# Reshaping a nanobody against a NinX family phage protein

The surface this nanobody covers is a patch of strands and loops, with a few helical residues, on a NinX family phage protein from Pseudomonadota. All structures and binding effects here come from computation, not experiment.

Target sequence: MKVSELEGTLLDYWVARAEGLTKKGRWWCRDGAEWCTVEHFNPSARWEVGGPILERSLISVLYGPVDSIEAPGYWTGFIRPSDDIGFDASTPLVAGMRARVASWFGEEVPDTAD

Starting nanobody: QVQLQESGGGLVQAGGSLRLSCAAAGRTFSGYGMGWFRQAPGKEREFVGTMIGGGGDTYYADSVKGRFIISRDNAKNTVYLQMNSLKPEDTAVYYCAARGYNRELGEPEYYWGQGTQVTVSS

Folding the sequences together gives this model.
């Protein structure tokens, strides 16, 4: 699956994997210790979770509307400030989290989580 | 830098169909947000539709919604605009555009193709 297509809980799963977490039951674990519940790790939807990840990973997120009142604005996440290629999304967190996942795994991840 | 080239324009009767192509060279295409725009004589360039990079999410202007379809072939590094049920008011030069980042200026930069003419006769 292409990282540019990840969304929702599948995106959040791969963000957790990029952050070095291991899933055990209902928990994300770090070094074998329960760190937070899977249900509460939603960085693509919550700034409280995703914002610190953007900051630590130095992910840039840029808004880029086209010149038209009918054109939707969208967001692009960049792994590096010098990149001219990024990861688009309709929200800044999804764009940034896609860039975070790609920074670790590249442009593709396995089709299945777990 | 990405280099864009549109093709597939031409003359078509109202109610007909055309498929435009936008081929990219020089850079991997899958990371760019891609859009289609058009400009009729004496008018400002207007948004037609966009595909958010790689994911397949598409958005269309109300004037073309349901008639135009954007698709992508990553193996050919090409984006398409399938135009169905064409109307005389669809007559314009059609441009593809990619959103990049200008490293020297530190800001977004749009890369435009040269355009391809579509003429719809009544």
């Amino acid at each position: 699956m292409k990282v540019s297509e990840l969304e929702g809980t599948l995106l959040d799963y791969w963000v957790a994997r990029a952050e070095g977490l291991t899933k055990k039951g209902r928990w994300w674990c770090r070094d074998g210790a329960e760190w937070c519940t899977v249900e509460h790790f939603n960085p693509s939807a919550r700034w409280e979770v995703g914002g610190p990840i953007l900051e630590r990973s130095l992910i840039s997120v840029l808004y880029g509307p086209v010149d038209s009142i009918e054109a939707p604005g969208y967001w692009t996440g960049f792994i590096r400030p010098s990149d001219d290629i990024g990861f688009d999304a309709s929200t800044p967190l999804v764009a940034g989290m896609r860039a975070r996942v790609a920074s670790w795994f590249g442009e593709e991840v396995p089709d299945t989580a777990d | 830098q990405v280099q864009l080239q549109e093709s597939g324009g031409g003359l078509v009767q109202a109610g007909g169909s055309l498929r435009l192509s936008c081929a990219a060279a020089g850079r991997t295409f899958s990371g760019y947000g891609m859009g289609w725009f058009r400009q009729a004589p004496g008018k400002e360039r207007e948004f037609v539709g966009t595909m958010i990079g790689g994911g397949g999410d598409t958005y269309y202007a109300d004037s073309v919604k349901g008639r135009f379809i954007i698709s992508r072939d990553n193996a050919k590094n090409t984006v398409y605009l399938q135009m169905n049920s064409l109307k005389p008011e669809d007559t314009a030069v059609y441009y593809c555009a990619a959103r990049g980042y200008n490293r020297e200026l530190g800001e977004p930069e749009y890369y435009w193709g040269q355009g391809t003419q579509v003429t719809v006769s009544s």

The patch includes the target's strand residues L62, Y74, F78 and D88 and its loop residues V66, I69, D84 and I85. Numbering is sequential along each chain, not by an antibody scheme. Every change is made in the binder and compared with the parent sequence, the best design so far.

## Step 1: Y101E + Y111N

Both tyrosines lie in CDR3. The starting nanobody has no reliable placement on the target, so their contacts are unknown. Does this variant gain or lose predicted affinity?

Result: It loses predicted affinity. Its placement is also uncertain, so contacts offer no explanation.

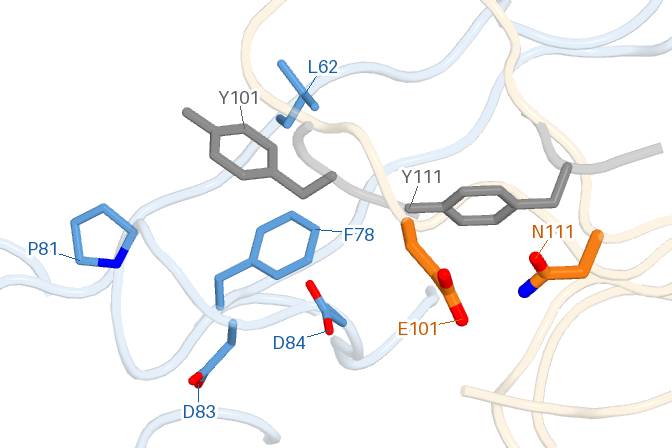
Y101E + Y111N near target L62, F78 and D84, with old side chains gray, new ones orange and target residues blue. Dashes in these pictures mark polar contacts in a single prediction; only those that persist from model to model count as bonds in the text.

## Step 2: Y101G + Y111W

The same tyrosines become glycine and a larger aromatic. Does this tend to improve or spoil modelled binding?

Result: It tends to spoil modelled binding. No dependable pose emerges to show why.

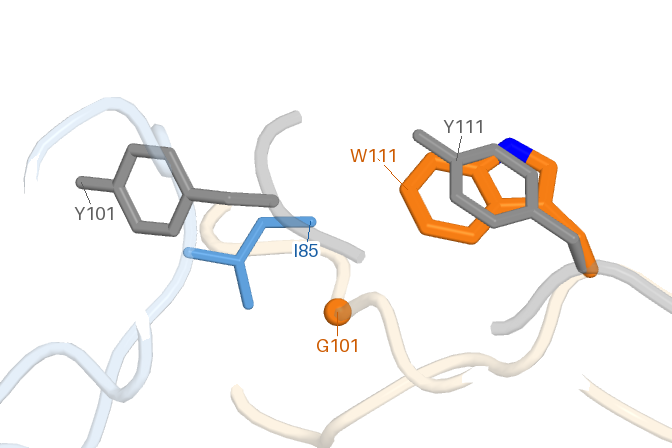
Y101G + Y111W near target I85, with the parent overlaid on the new pose.

## Step 3: R27N + G33K + Y59V

R27 and G33 sit in CDR1 and Y59 in CDR2, all without known partners. Only variants with better predicted binding are kept. Does this one qualify?

Result: It doesn't; predicted binding goes down. The pose stays unresolved, and no single change can be blamed.

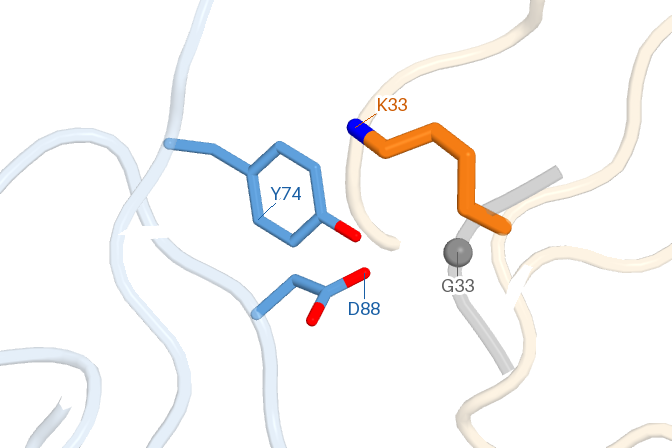
G33K with target Y74 and D88.

## Step 4: G55Y + P108N + Y111W

These changes add a ring to CDR2 and alter CDR3, again where contacts are unknown. Might the variant be expected to bind more poorly?

Result: Yes, poorer binding is expected. The nanobody still finds no convincing position.

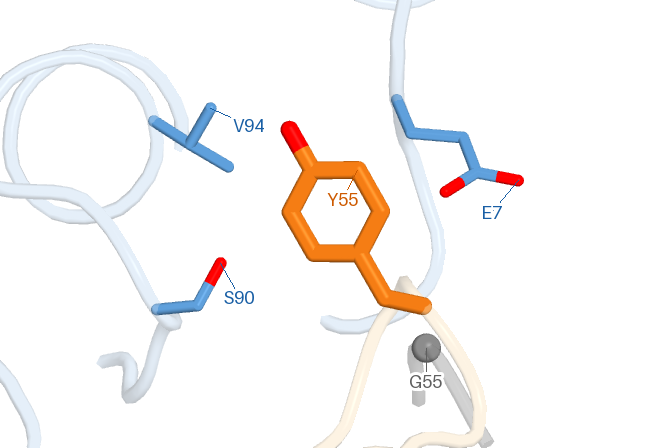
G55Y near target E7, S90 and V94, with the parent overlaid.

## Step 5: G55Q + Y101K

The CDR2 glycine gains an amide, and the CDR3 tyrosine gives way to a positive charge. Is predicted affinity gained or lost?

Result: Predicted affinity is lost, with no trustworthy contacts to interpret. The starting sequence remains the parent.

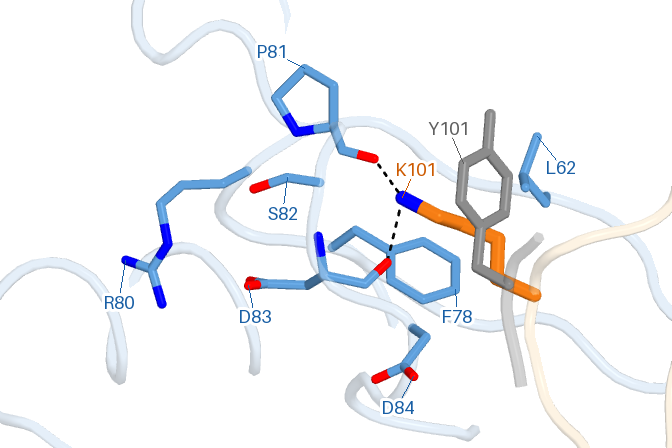
Y101K with target L62, F78, D83 and D84.

## Step 6: T28Y + P108F

T28 in CDR1 and P108 in CDR3, whose partners are unknown, both become aromatic. Does this improve or spoil modelled binding?

Result: It improves modelled binding, and a defined pose appears. Y28 rests against target I79, F87 and E107, and its backbone hydrogen-bonds to E107. F108 lies on target L62, G64, T76 and F78. The rings plausibly anchor separate loops on largely nonpolar patches, though their individual shares are unknown. Both are carried forward.

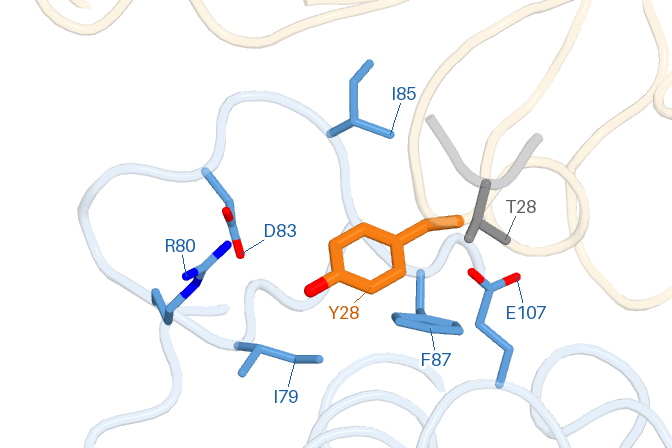
T28Y with target I79, F87 and E107, with the parent overlaid.

## Step 7: G31S + R103A

G31 in CDR1 makes a backbone-to-backbone hydrogen bond with target D88. R103 in CDR3 leans on target P81 and hydrogen-bonds to the backbones of P81 and D83. Does the variant qualify as a predicted improvement?

Result: It doesn't; predicted binding falls. S31 meets target F87 but lacks the D88 bond, A103 only grazes P81, and Y28 leaves target I79. The lost hydrogen bonds may outweigh the new packing.

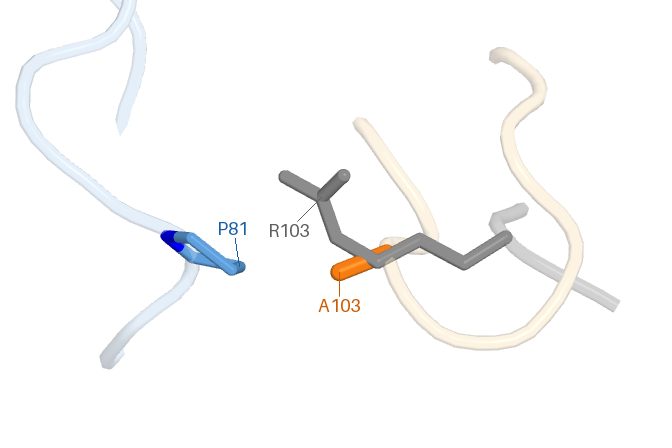
R103A beside target P81, with the parent overlaid.

## Step 8: Y101L + R103L

Y101 covers target L62 and F78 and pairs its backbone with that of D84, while R103 holds the target's P81 loop. Should two leucines be expected to bind more poorly?

Result: No; predicted binding is similar. L101 keeps only F78, but L103 reaches target F78 and D84 and bonds to D84 through its backbone. With contacts also shifting elsewhere, gains and losses seem to cancel. The parent stays.

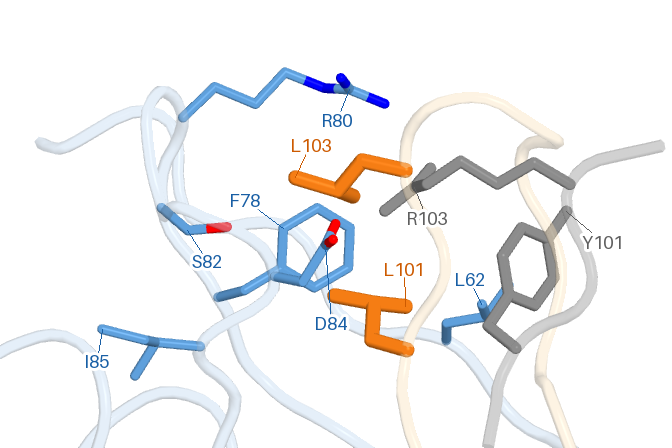
Y101L + R103L with target L62, F78 and D84, with the parent overlaid.

## Step 9: R99K

R99 in CDR3 lies against target G64 and Y74, hydrogen-bonding to their backbones and to T76. Does lysine gain or lose predicted affinity?

Result: It gains predicted affinity. K99 keeps the backbone bonds and the Y74 contact, gives up T76 and now touches target V66. Its slimmer charged tip may fit better among the backbone carbonyls. K99 joins the parent sequence.

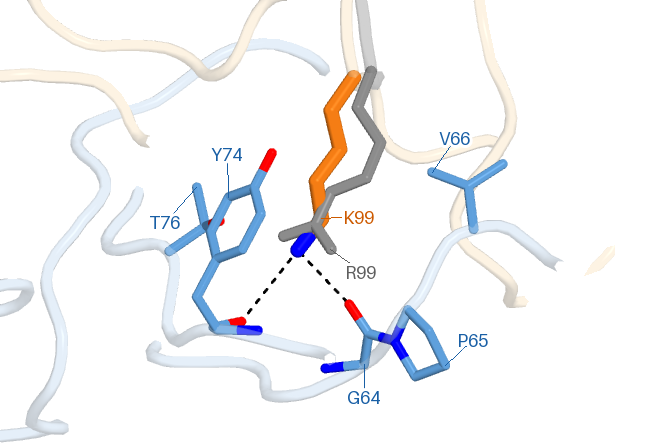
R99K with target G64, V66, Y74 and T76.

## Step 10: G31T + Y32G + G100D

In CDR1, G31 bonds to the target's D88 backbone and Y32 rests on I85. In CDR3, G100 brushes target D84. Do these changes improve or spoil modelled binding?

Result: They spoil modelled binding badly. T31 turns to target S4 and G86, G32 leaves I85, and D100 finds no lasting partner. Y28 also loses target F87 and its bond to E107. A displaced CDR1 may be responsible, as may an acid placed near target D84.

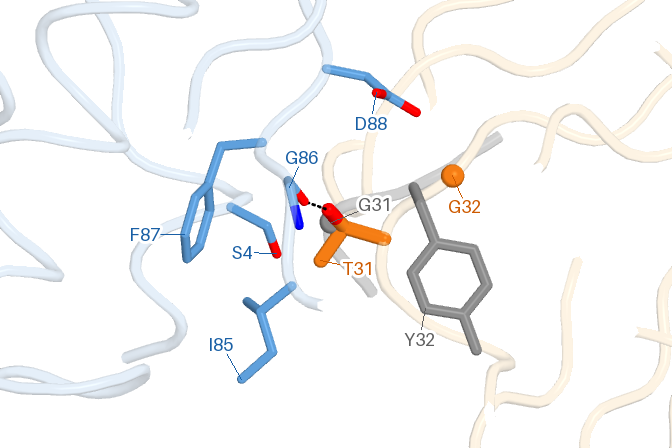
G31T + Y32G with target S4, I85, G86 and D88.

## Step 11: Y59F + Y111H

Y59 in CDR2 sits against target P72, and Y111 in CDR3 hydrogen-bonds to target D84. Does this pair qualify as a predicted improvement?

Result: It doesn't; predicted binding drops. F59 keeps P72, whereas H111 makes no stable contact. The likelier cost is the D84 bond, which the shorter histidine may be unable to reach.

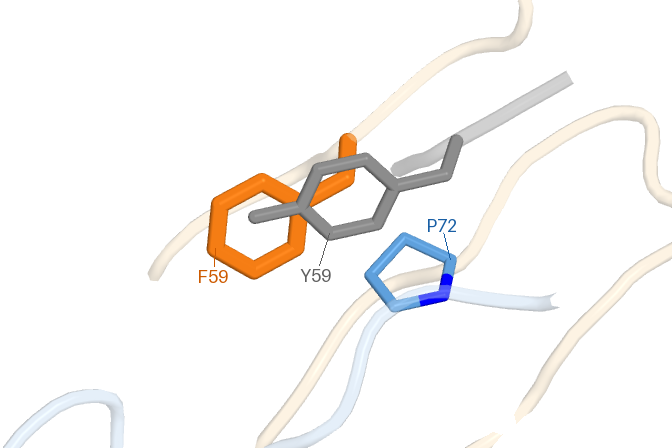
Y59F beside target P72.

## Step 12: I52L + K99M

I52 in CDR2 nestles against target Y74 and D88, and K99 bonds to the target's G64 and Y74 backbones. Might poorer binding be expected?

Result: Yes, much poorer binding is expected, and the pose becomes unreliable. Methionine resembles lysine in length but cannot donate those hydrogen bonds. Leucine's different branching could also contribute.

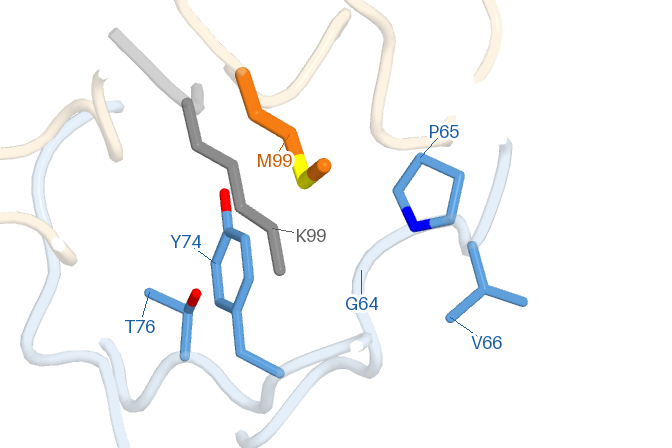
K99M with target G64, V66 and Y74.

## Step 13: G31Y + I52M + K99M

G31, the backbone partner of target D88, gains a ring, while I52 and K99, both against target Y74, become methionine. Is predicted affinity gained or lost?

Result: Much predicted affinity is lost, along with any clear placement. This again suggests that position 99 needs a hydrogen-bond donor, but both K99M variants also alter I52.

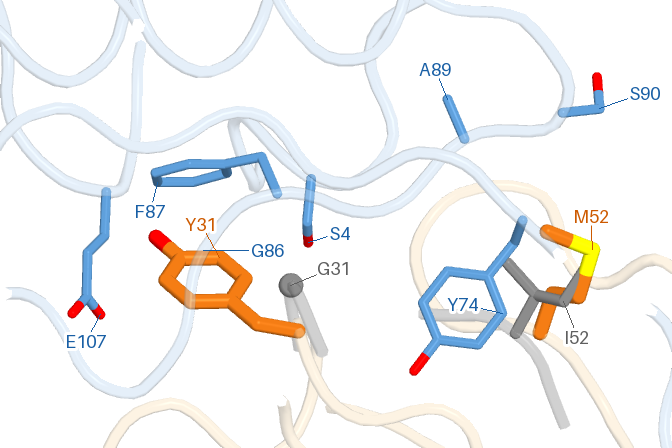
G31Y + I52M with target S4, Y74, F87 and A89.

## Step 14: F29L

F29 in CDR1 has no persistent contact with the target. Does leucine improve or spoil modelled binding?

Result: It spoils modelled binding severely. L29 makes no lasting contact either, but its neighbour Y28 loses target F87 and the E107 bond. A new salt bridge from R27 to target D84 does not compensate. In this parent, F29 may support the loop's shape.

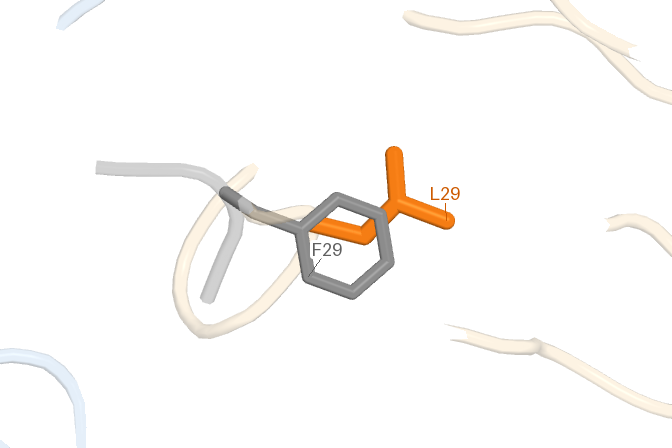
F29L, with no target residue close enough to draw.

## Step 15: G54N + F108L + Y110I

G54 in CDR2 skims target S4, E5 and R98. In CDR3, F108 spans target L62, G64, V66, T76 and F78, and Y110 touches V66. Does the variant qualify as a predicted improvement?

Result: It doesn't; predicted binding falls sharply and the pose is no longer credible. Aliphatic side chains may cover this patch less well than rings, or asparagine may crowd position 54.

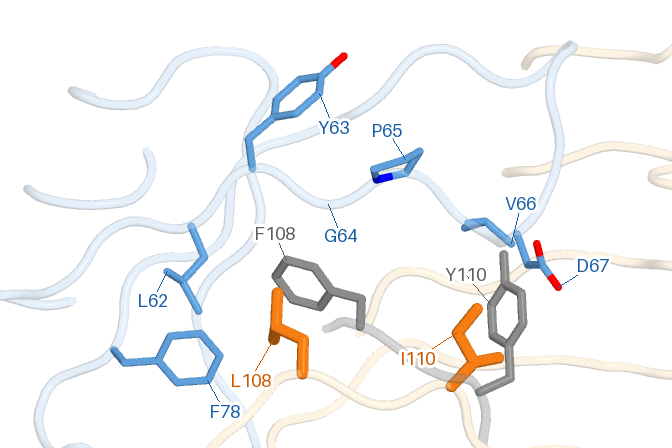
F108L + Y110I with target L62, G64, V66 and F78.

## Step 16: Y28F + S30R + G54R

Y28 contacts target I79, F87 and E107, S30 hydrogen-bonds to target S4, and G54 lies lightly against S4, E5 and R98. Might this variant be expected to bind more poorly?

Result: Yes, far poorer binding is expected, with no settled pose. Arginines may be too bulky beside target S4, although the missing tyrosine hydroxyl cannot be ruled out.

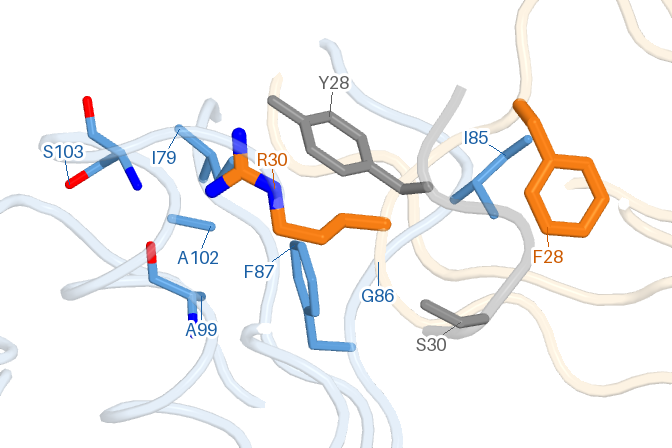
Y28F + S30R laid onto the parent's pose, near target I79, I85 and F87.

## Step 17: N102S

N102 in CDR3 has no regular partner on the target. Does serine gain or lose predicted affinity?

Result: It loses a great deal of predicted affinity. S102 has no partner either, and R103 merely loses touch with target S82. Contacts do not explain so large a drop; asparagine may help shape CDR3.

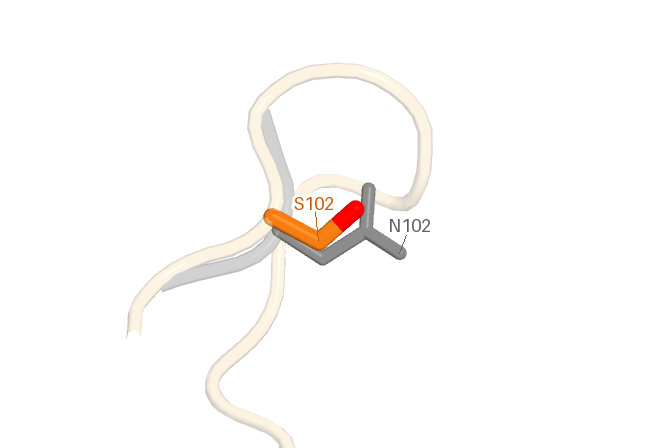
N102S, with no target residue within drawing range.

## Step 18: Y32I + G53D

Y32 rests on target I85, and the backbone of G53 in CDR2 hydrogen-bonds to target D88. Does this pair improve or spoil modelled binding?

Result: It spoils modelled binding greatly. I32 keeps I85, and D53 forms a salt bridge with target R98, but it presses against D88 without the backbone bond. Crowding two acids together may cost more than the bridge returns.

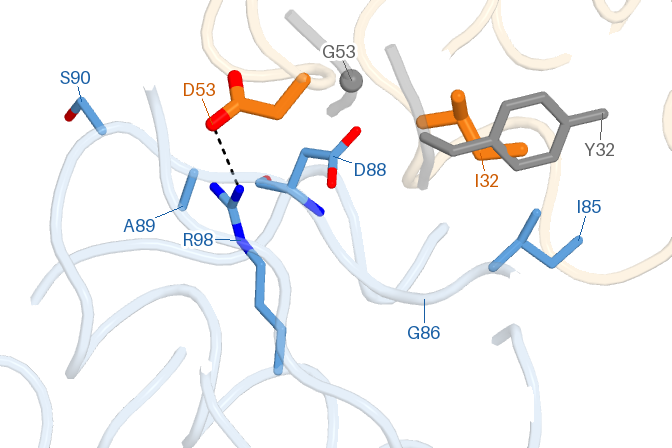
Y32I + G53D with target I85, D88 and R98.

## Step 19: F29L + Y32N + E109Y

In CDR1, F29 has no lasting target contact and Y32 lies on target I85. In CDR3, E109 grazes target V66. Does this combination qualify as a predicted improvement?

Result: It qualifies; predicted binding goes up, and all three changes are kept. The new residues touch the target only lightly: L29 at I85 and E107, N32 at I85, G86 and D88, and Y109 at V66. Elsewhere, Y28 adds target D83 and framework F37 adds I69 and A71, while the G53 bond to D88 disappears.

F29L alone was strongly unfavorable, so its effect evidently depends on the accompanying changes. The loops may settle differently together, but no single change earns the credit.

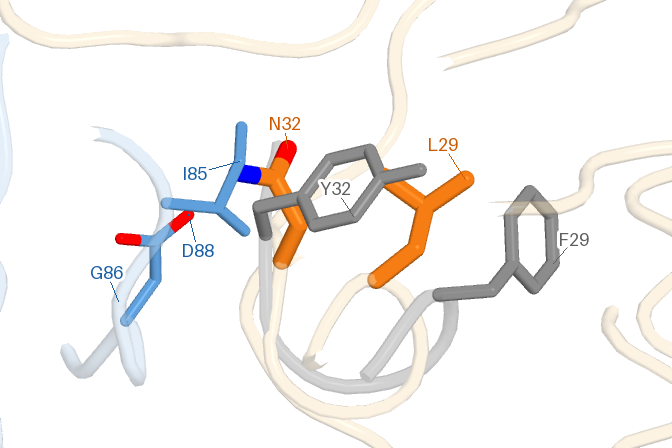
F29L + Y32N with target I85, G86 and D88.

## The final design

The best design carries T28Y, F29L, Y32N, R99K, P108F and E109Y. Its predicted binding is far better than the start's, and its modelled interface is moderately confident.

Final sequence: QVQLQESGGGLVQAGGSLRLSCAAAGRYLSGNGMGWFRQAPGKEREFVGTMIGGGGDTYYADSVKGRFIISRDNAKNTVYLQMNSLKPEDTAVYYCAAKGYNRELGEFYYYWGQGTQVTVSS

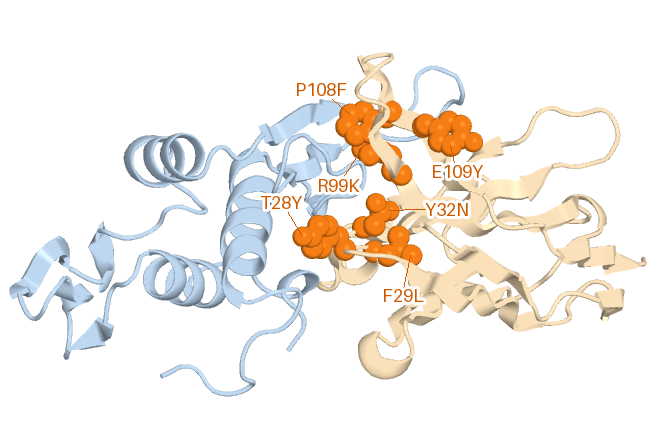
The final complex, with the target pale blue, the binder pale orange and side chains that differ from the start as orange spheres.

## What this target wants

The predictions favor aromatic side chains at binder positions 28 and 108, one over target I79, I85 and F87, the other over L62, G64 and V66. At binder position 99 they favor lysine over arginine, donating hydrogen bonds to the target's G64 and Y74 backbones.

Around these anchors, the modelled interface uses binder G31 and I52 at target D88, Y111 to bond with D84, and framework F37, R45, F47 and W112 against the target's I69 to P72 loop. Binder positions 101 and 103 tolerate leucine as a pair.

The predictions disfavor larger side chains at binder positions 30, 31, 53 and 54, acids near target D84 or D88, and methionine at 99, although each was tried only alongside other changes. Residues with little target contact also matter: the predictions favor keeping N102, and support L29 only together with N32 and Y109.